User: The target is cytokinin riboside 5'-monophosphate phosphoribohydrolase from Alphaproteobacteria.

Target sequence: MIKNFKDINLCVFCGSKKGISSDYEKMSIELGKIIAKNNIKLIYGGGEEGLMGVLANSVLYNGGTVEGILPSFFPKPSFQSQLFKLTVVKNMSERKDKFIGISDAFCILPGGIGTLDEFFEIITQKQLKIHNKPIILVNWKGYWNKLMDSMIFLEKSGFFHIPIRNLFTTVEMTYEILPVVSKEIIYK

Starting minibinder: QSLIDILASLNPNDPDEDIFVKALDSGEAEELYEILEDSDDPDLRARIFDVLARYAKYRRAARN

The two are predicted to dock like this:
């Protein structure tokens, strides 16, 4: 268990929209405070919209560091901070490789199709033993319950080599993320 | 009786600490995290991190 998160890169995948509840935005703001206070570097998709933008703004506002990984064909964020770094990649494949290559742990907040694409990429590569990094799924008020039910159905249908739940840990609230990461992370 | 006083009266290997962790609600878990963030005592921080990681595990197992 690590006691100090300095030099830890936490990659967060979340919605490019804010969703239907103000609580999603509050969750992103609180996670941003937690990341900044613990000297963690946020790795994220590089956008300014939705929960992504809320999270990045919260980290920067609280004096934390942020790196965005953005495809060259997406609009660039307008953040005016020396704590913000933008890494531009040429395609989505390079973007996924960069996320996995530079991150020490992954956290999944509520989101849509892009969030699911990113989630399935990192759990697939963990199953393939390409990495062994912690993956934290934030199941706030059961947001991911229907997804997990579907994944369990696929597992019971005989298409998984190992229990899919052994690839990630679910939590309910933002303050559970770092305790779980501290227990699961291989010291850097 | 504060959460810190209760935790200080328990031993990490004591079955009574496990009962305490299982009984925490989300508000109490959040309070422990706030105490962790305000503390620079590495032993207290490590203890609270362990308690909260166990809390997360128990809620995952006990979810209805």
């Amino acid at each position: 268990m690590i006691k100090n998160f300095k030099d830890i890169n936490l990659c967060v995948f979340c919605g490019s929209k804010k969703g239907i509840s103000s609580d999603y935005e509050k969750m992103s703001i609180e996670l941003g405070k937690i990341i900044a206070k613990n000297n963690i570097k946020l790795i994220y998709g590089g956008g300014e919209e939705g929960l992504m933008g809320v999270l990045a703004n919260s980290v920067l506002y609280n004096g934390g560091t942020v790196e965005g990984i953005l495809p060259s064909f997406f609009p660039k964020p307008s953040f005016q901070s020396q704590l913000f770094k933008l890494t531009v990649v040429k395609n989505m494949s390079e973007r996924k490789d960069k996320f996995i290559g530079i991150s020490d742990a992954f956290c999944i907040l509520p989101g849509g199709i892009g969030t699911l694409d990113e989630f399935f990429e990192i759990i697939t590569q963990k199953q393939l033993k390409i990495h062994n990094k912690p993956i934290i799924l934030v199941n706030w008020k059961g947001y991911w319950n229907k997804l997990m039910d579907s994944m369990i159905f696929l597992e019971k249908s005989g298409f998984f080599h190992i229990p899919i739940r052994n690839l990630f840990t679910t939590v309910e609230m933002t303050y559970e993320i770092l305790p779980v990461v501290s227990k699961e992370i291989i010291y850097k | 009786q504060s959460l810190i006083d209760i935790l200080a009266s328990l031993n990490p290997n004591d079955p009574d600490e496990d009962i305490f962790v299982k009984a925490l609600d989300s508000g109490e878990a959040e309070e422990l995290y706030e105490i962790l963030e305000d503390s620079d005592d590495p032993d207290l921080r490590a203890r609270i991190f362990d308690v909260l990681a166990r809390y997360a595990k128990y809620r995952r197992a006990a979810r209805n």

Expert: Every structure and every effect on binding discussed here is a computed prediction, not a measurement.

User: What does R45N+A46K do to the binder?

Expert: It ranks far worse, so the starting design remains the running best. In the binder's fourth helix, Arg45 grazes target Lys3 and Asn38, while Ala46 rests against that same lysine. The candidate has no reliable predicted placement. A new lysine beside target Lys3 could cause repulsion and crowding, but its effect cannot be separated from the loss of the arginine.

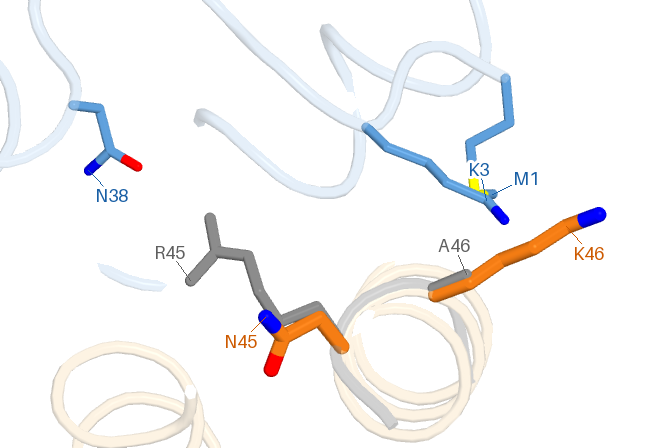
R45N+A46K is overlaid on the earlier pose, with old side chains gray, new ones orange, and target Met1, Lys3 and Asn38 blue. In every panel, a dashed line is a polar contact in that particular model; some don't hold up in repeat predictions, and the text doesn't count them.

User: How about A29G+E30Q+A56V?

Expert: Predicted binding is stronger, and all three mutations carry forward. In the binder's third helix, Gly29 gives up most of alanine's contact with target Tyr175, while Gln30 lies against that ring as glutamate does. In the fourth helix, Val56 keeps alanine's contact with target Glu176 and also reaches Val180, plausibly improving the hydrophobic fit.

Elsewhere, binder Arg59 and Arg63 gain salt bridges to target Glu176 and Glu172, respectively, and binder Arg45 gains a hydrogen bond to target Asn38. Some other contacts disappear, and no single mutation can take the credit.

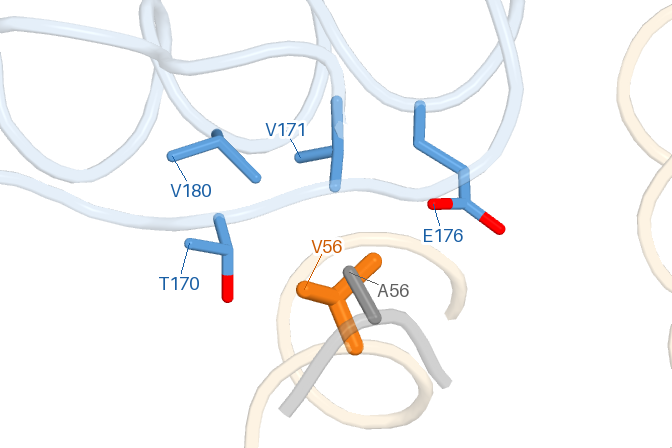
A56V is shown with target Thr170, Val171, Glu176 and Val180.

User: What happens with E37M?

Expert: The predicted effect is negative, so glutamate stays. Binder Glu37, in the third helix, hydrogen-bonds to target Asn38. Methionine instead leans on target Ile34 and Lys37, and in this setting the added packing apparently does not repay the lost polar bond.

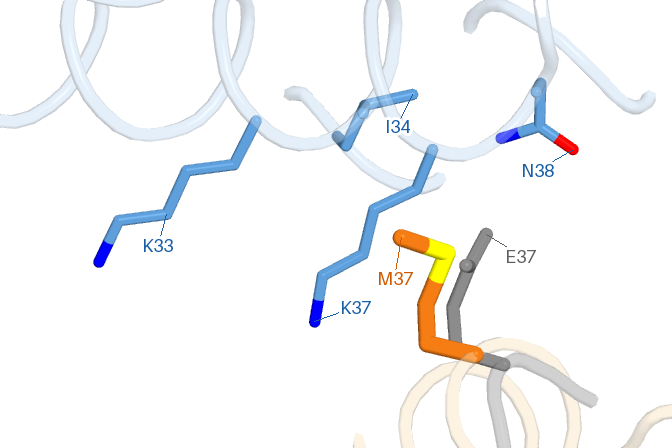
E37M appears beside target Lys33, Ile34, Lys37 and Asn38.

User: And R54K?

Expert: It ranks about the same and is not kept. Arg54, in the binder's fourth helix, only brushes target Lys183, and its lysine replacement has no lasting target contact. Binder Glu37 picks up contacts with target Lys37 without evident benefit. A swap that preserves charge at the edge of the interface probably has little to disturb.

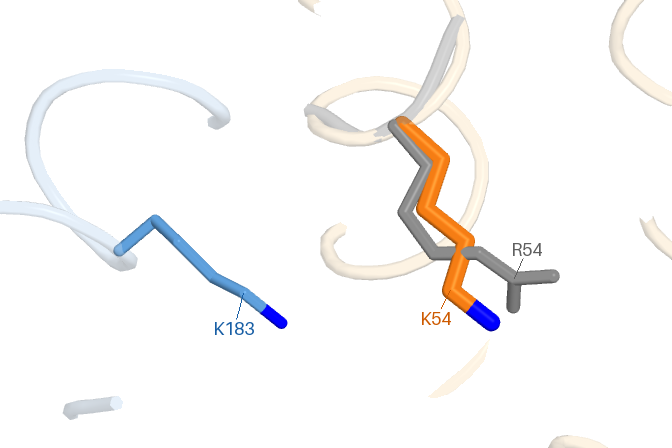
R54K is shown with target Lys183.

User: What about Y33T+D50Y?

Expert: Predicted binding is far weaker, and the running best stands. Binder Tyr33, in the third helix, nestles against target Ile34 and Tyr175. Binder Asp50, in the fourth, touches target Met1 and forms a salt bridge with Lys183. The candidate cannot be placed with confidence. Threonine lacks the ring's reach and tyrosine lacks aspartate's charge, so either mutation could be responsible.

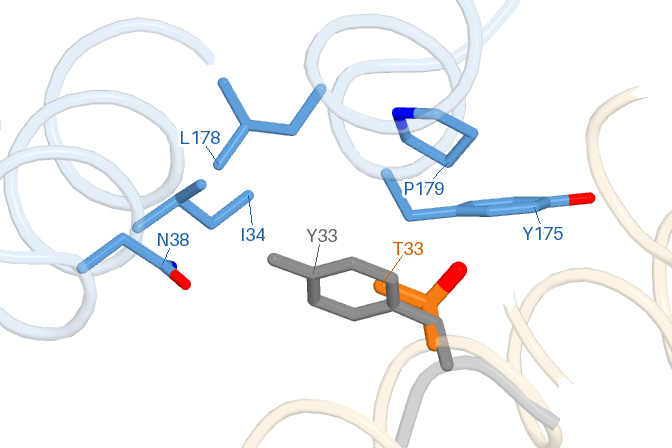
Y33T is overlaid on the earlier pose near target Ile34, Tyr175 and Pro179.

User: How does Y33F+R60E fare?

Expert: This pair ranks better and becomes the running best. Binder Phe33 retains the contacts with target Ile34 and Tyr175, suggesting that the hydroxyl is dispensable. In the binder's fourth helix, Arg60 touches target Thr169, whereas Glu60 lies against Thr170 and hydrogen-bonds to it. That bond may help despite the nearby negative charge of target Glu172, although neither mutation is tested alone.

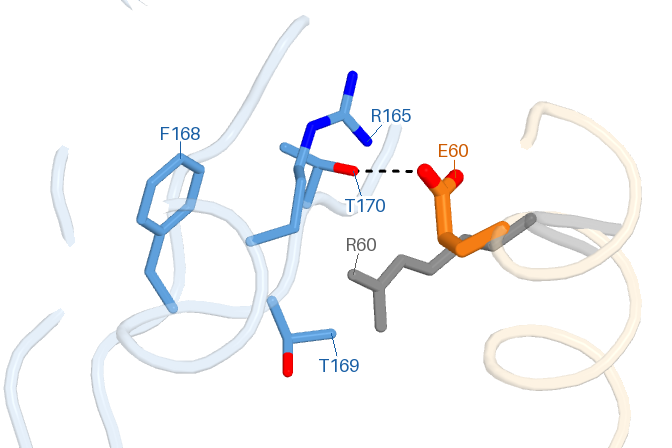
R60E appears with target Arg165, Phe168, Thr169 and Thr170.

User: What comes of E37M+F49L?

Expert: The predicted effect is positive, and both are kept. Binder Met37 exchanges a backbone hydrogen bond with target Lys37 for contact with Ile34, while still touching the lysine. In the binder's fourth helix, Leu49 keeps phenylalanine's contacts with target Phe5 and Pro179 but trades Leu178 for Ser182. Binder Ser26 also adds a hydrogen bond to target Tyr175.

Since E37M alone ranks worse on an earlier design, leucine may supply the gain. However, binder Glu37 by now has no bond to target Asn38 to lose, so methionine may also cost less here.

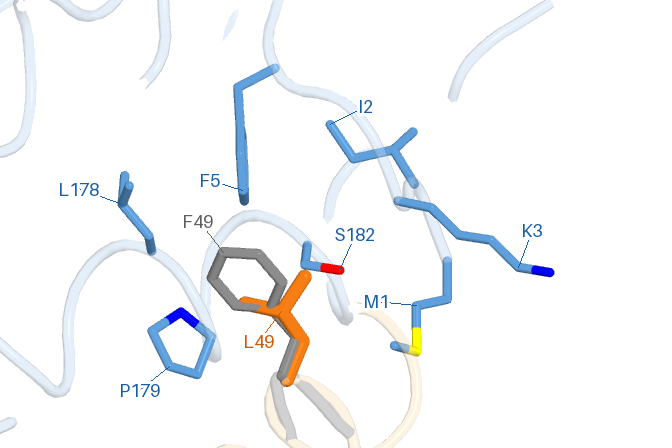
F49L is shown among target Phe5, Leu178, Pro179 and Ser182.

User: What does A46Y+L49Q do?

Expert: It ranks far worse and is dropped. Binder Tyr46 adds target Met1 to alanine's contact with Lys3. Binder Gln49 still meets target Phe5 and reaches Met1, but leaves Pro179 and Ser182. Target Tyr175 also loses its contact with binder Leu52 and a hydrogen bond from Ser26. A polar amide probably suits this greasy patch poorly, though the bulky tyrosine may contribute.

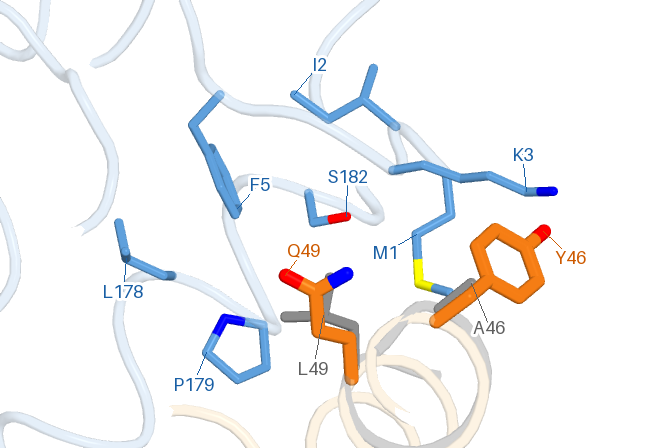
A46Y+L49Q appears with target Met1, Lys3, Phe5 and Pro179.

User: And F33Y+D50N+V56Y?

Expert: The predicted effect is strongly negative, so none carries forward. No dependable bound arrangement emerges. Binder Tyr33 is compatible with earlier designs, which points toward the other mutations. Binder Asn50 cannot reproduce aspartate's salt bridge to target Lys183, and Tyr56 may be too large for valine's place against target Glu176 and Val180.

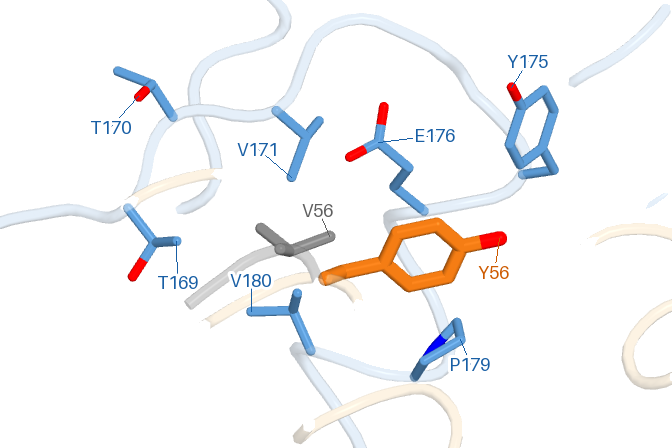
V56Y is shown with target Val171, Glu176, Pro179 and Val180.

User: What about Q30D?

Expert: Predicted binding is weaker, so the binder keeps Gln30. Both side chains touch target Tyr175, and the contacts do not explain the difference. A shorter, charged side chain may sit less comfortably against the ring.

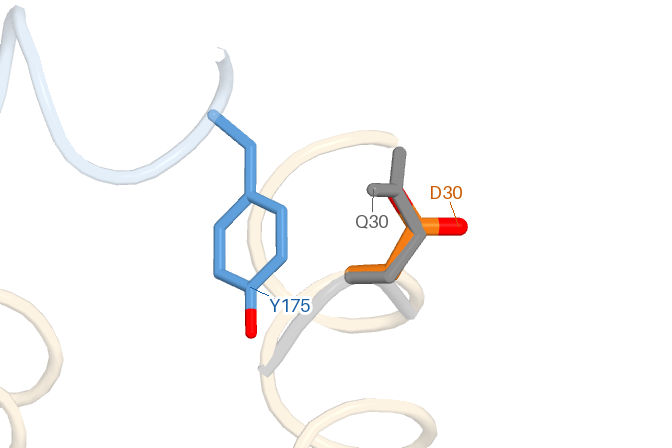
Q30D appears beside target Tyr175.

User: How does Q30E+D50E+Y55L compare?

Expert: It ranks worse, leaving the running best unchanged. Binder Glu30 stays against target Tyr175. Binder Glu50 still touches target Met1 but loses the salt bridge to Lys183, so keeping a charge does not guarantee keeping its partner. In the binder's fourth helix, Leu55 loses tyrosine's faint contacts with target Tyr175 and Glu176.

Among other shifts, binder Arg59 trades its salt bridge with target Glu172 for a hydrogen bond to Tyr175. The lost charge pairs could explain the decline, but no mutation is isolated.

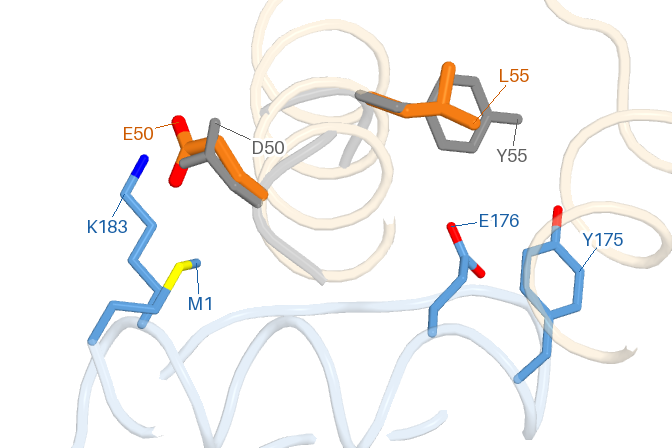
D50E+Y55L is shown with target Met1, Tyr175, Glu176 and Lys183.

User: What happens with L52D+E60R?

Expert: Predicted binding is much weaker, and both are discarded. Leu52, in the binder's fourth helix, fits against target Tyr175 and Pro179, and the candidate's position on the target is uncertain. Burying aspartate against those rings is likely costly. Binder Arg60 also replaces the glutamate that bonds to target Thr170, but earlier designs accommodate that arginine, making L52D the likelier cause.

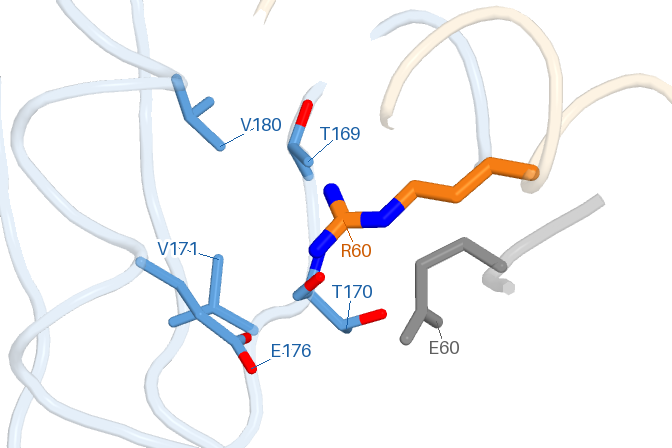
E60R is overlaid on the earlier pose near target Thr169, Thr170 and Val171.

User: And F33I?

Expert: This candidate ranks far worse, so phenylalanine stays. Binder Ile33 still touches target Tyr175 but no longer reaches Ile34. Target Tyr175 also loses its hydrogen bonds with binder Ser26 and its contact with Leu52. Hydrophobicity alone seems insufficient: a flat aromatic ring, whether phenylalanine or tyrosine, spans a gap that the shorter, branched isoleucine apparently cannot.

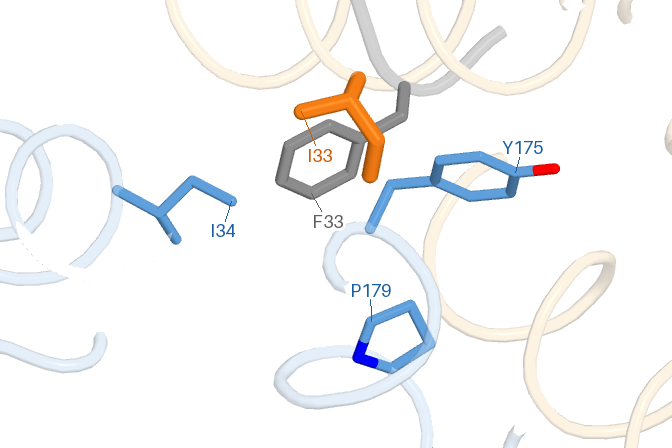
F33I appears with target Ile34, Tyr175 and Pro179.

User: What does S26M+L52W+E60L do?

Expert: Its predicted effect is strongly negative, and the running best holds. There is no trustworthy model of this complex, so any explanation is tentative. Methionine removes the hydroxyl of Ser26, which bonds to target Tyr175 from the binder's third helix. Tryptophan may overfill leucine's space beside target Tyr175 and Pro179, and the side chain of binder Leu60 cannot hydrogen-bond to target Thr170.

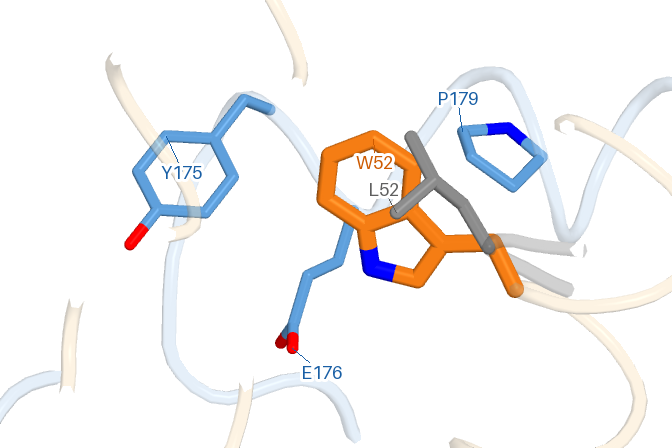
L52W is shown with target Tyr175, Glu176 and Pro179.

User: How about L36Y?

Expert: Predicted binding is stronger, and the mutation is kept. Leu36, in the binder's third helix, makes no consistent target contact, while tyrosine reaches target Asn38, resting against it and forming a hydrogen bond. Its length and polar tip appear to extend the interface, outweighing the lost contact between binder Leu49 and target Ser182.

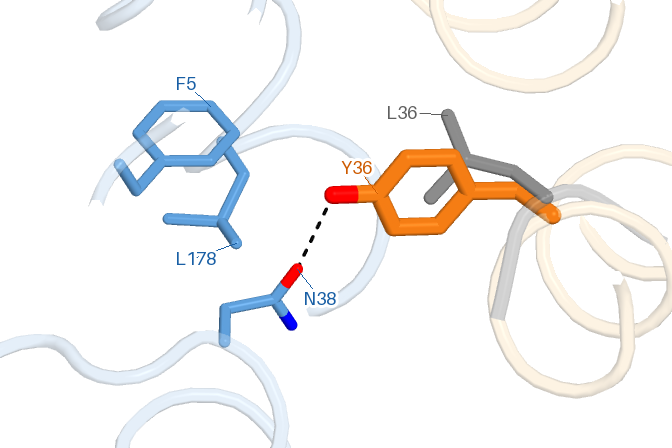
L36Y appears with target Phe5, Asn38 and Leu178.

User: Which design is best overall?

Expert: The one carrying A29G+E30Q+Y33F+L36Y+E37M+F49L+A56V+R60E ranks far better than the start, with a confidently predicted interface.

Final sequence: QSLIDILASLNPNDPDEDIFVKALDSGEGQELFEIYMDSDDPDLRARILDVLARYVKYREAARN

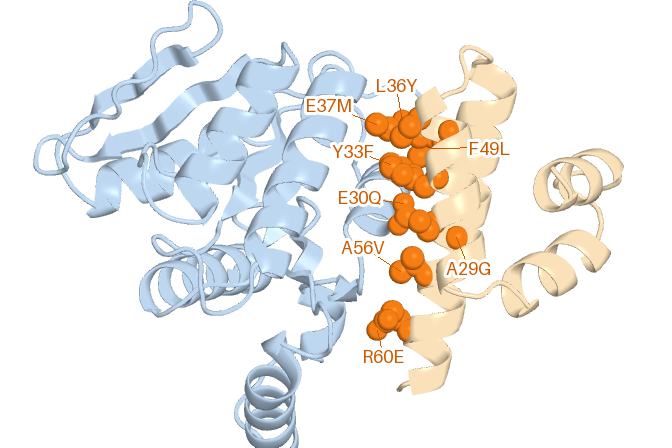
The final complex shows the target in pale blue and the binder in pale orange, with side chains that differ from the start as orange spheres.

User: What does this target want from a binder?

Expert: The predictions favor a closely fitted hydrophobic core. That means an aromatic ring at binder position 33, spanning target Ile34, Tyr175 and Pro179, with leucines at 49 and 52 covering target Phe5, Pro179 and Tyr175. Binder Met37 and the compact Val56 flank this core, though their gains come only alongside other mutations.

Around it, they favor polar side chains with suitable reach: binder Ser26 and Gln30 at target Tyr175, binder Tyr36 and Arg45 at target Asn38, and binder Glu60 at target Thr170. Binder Arg59 and Arg63 complement the acidic patch of target Glu172 and Glu176.

The clearest things to avoid in the binder are isoleucine at 33 and aspartate at 30, each tested alone. Combined mutations also caution against polar or charged residues at 49 and 52, large side chains at 46, 52 and 56, and replacing Asp50.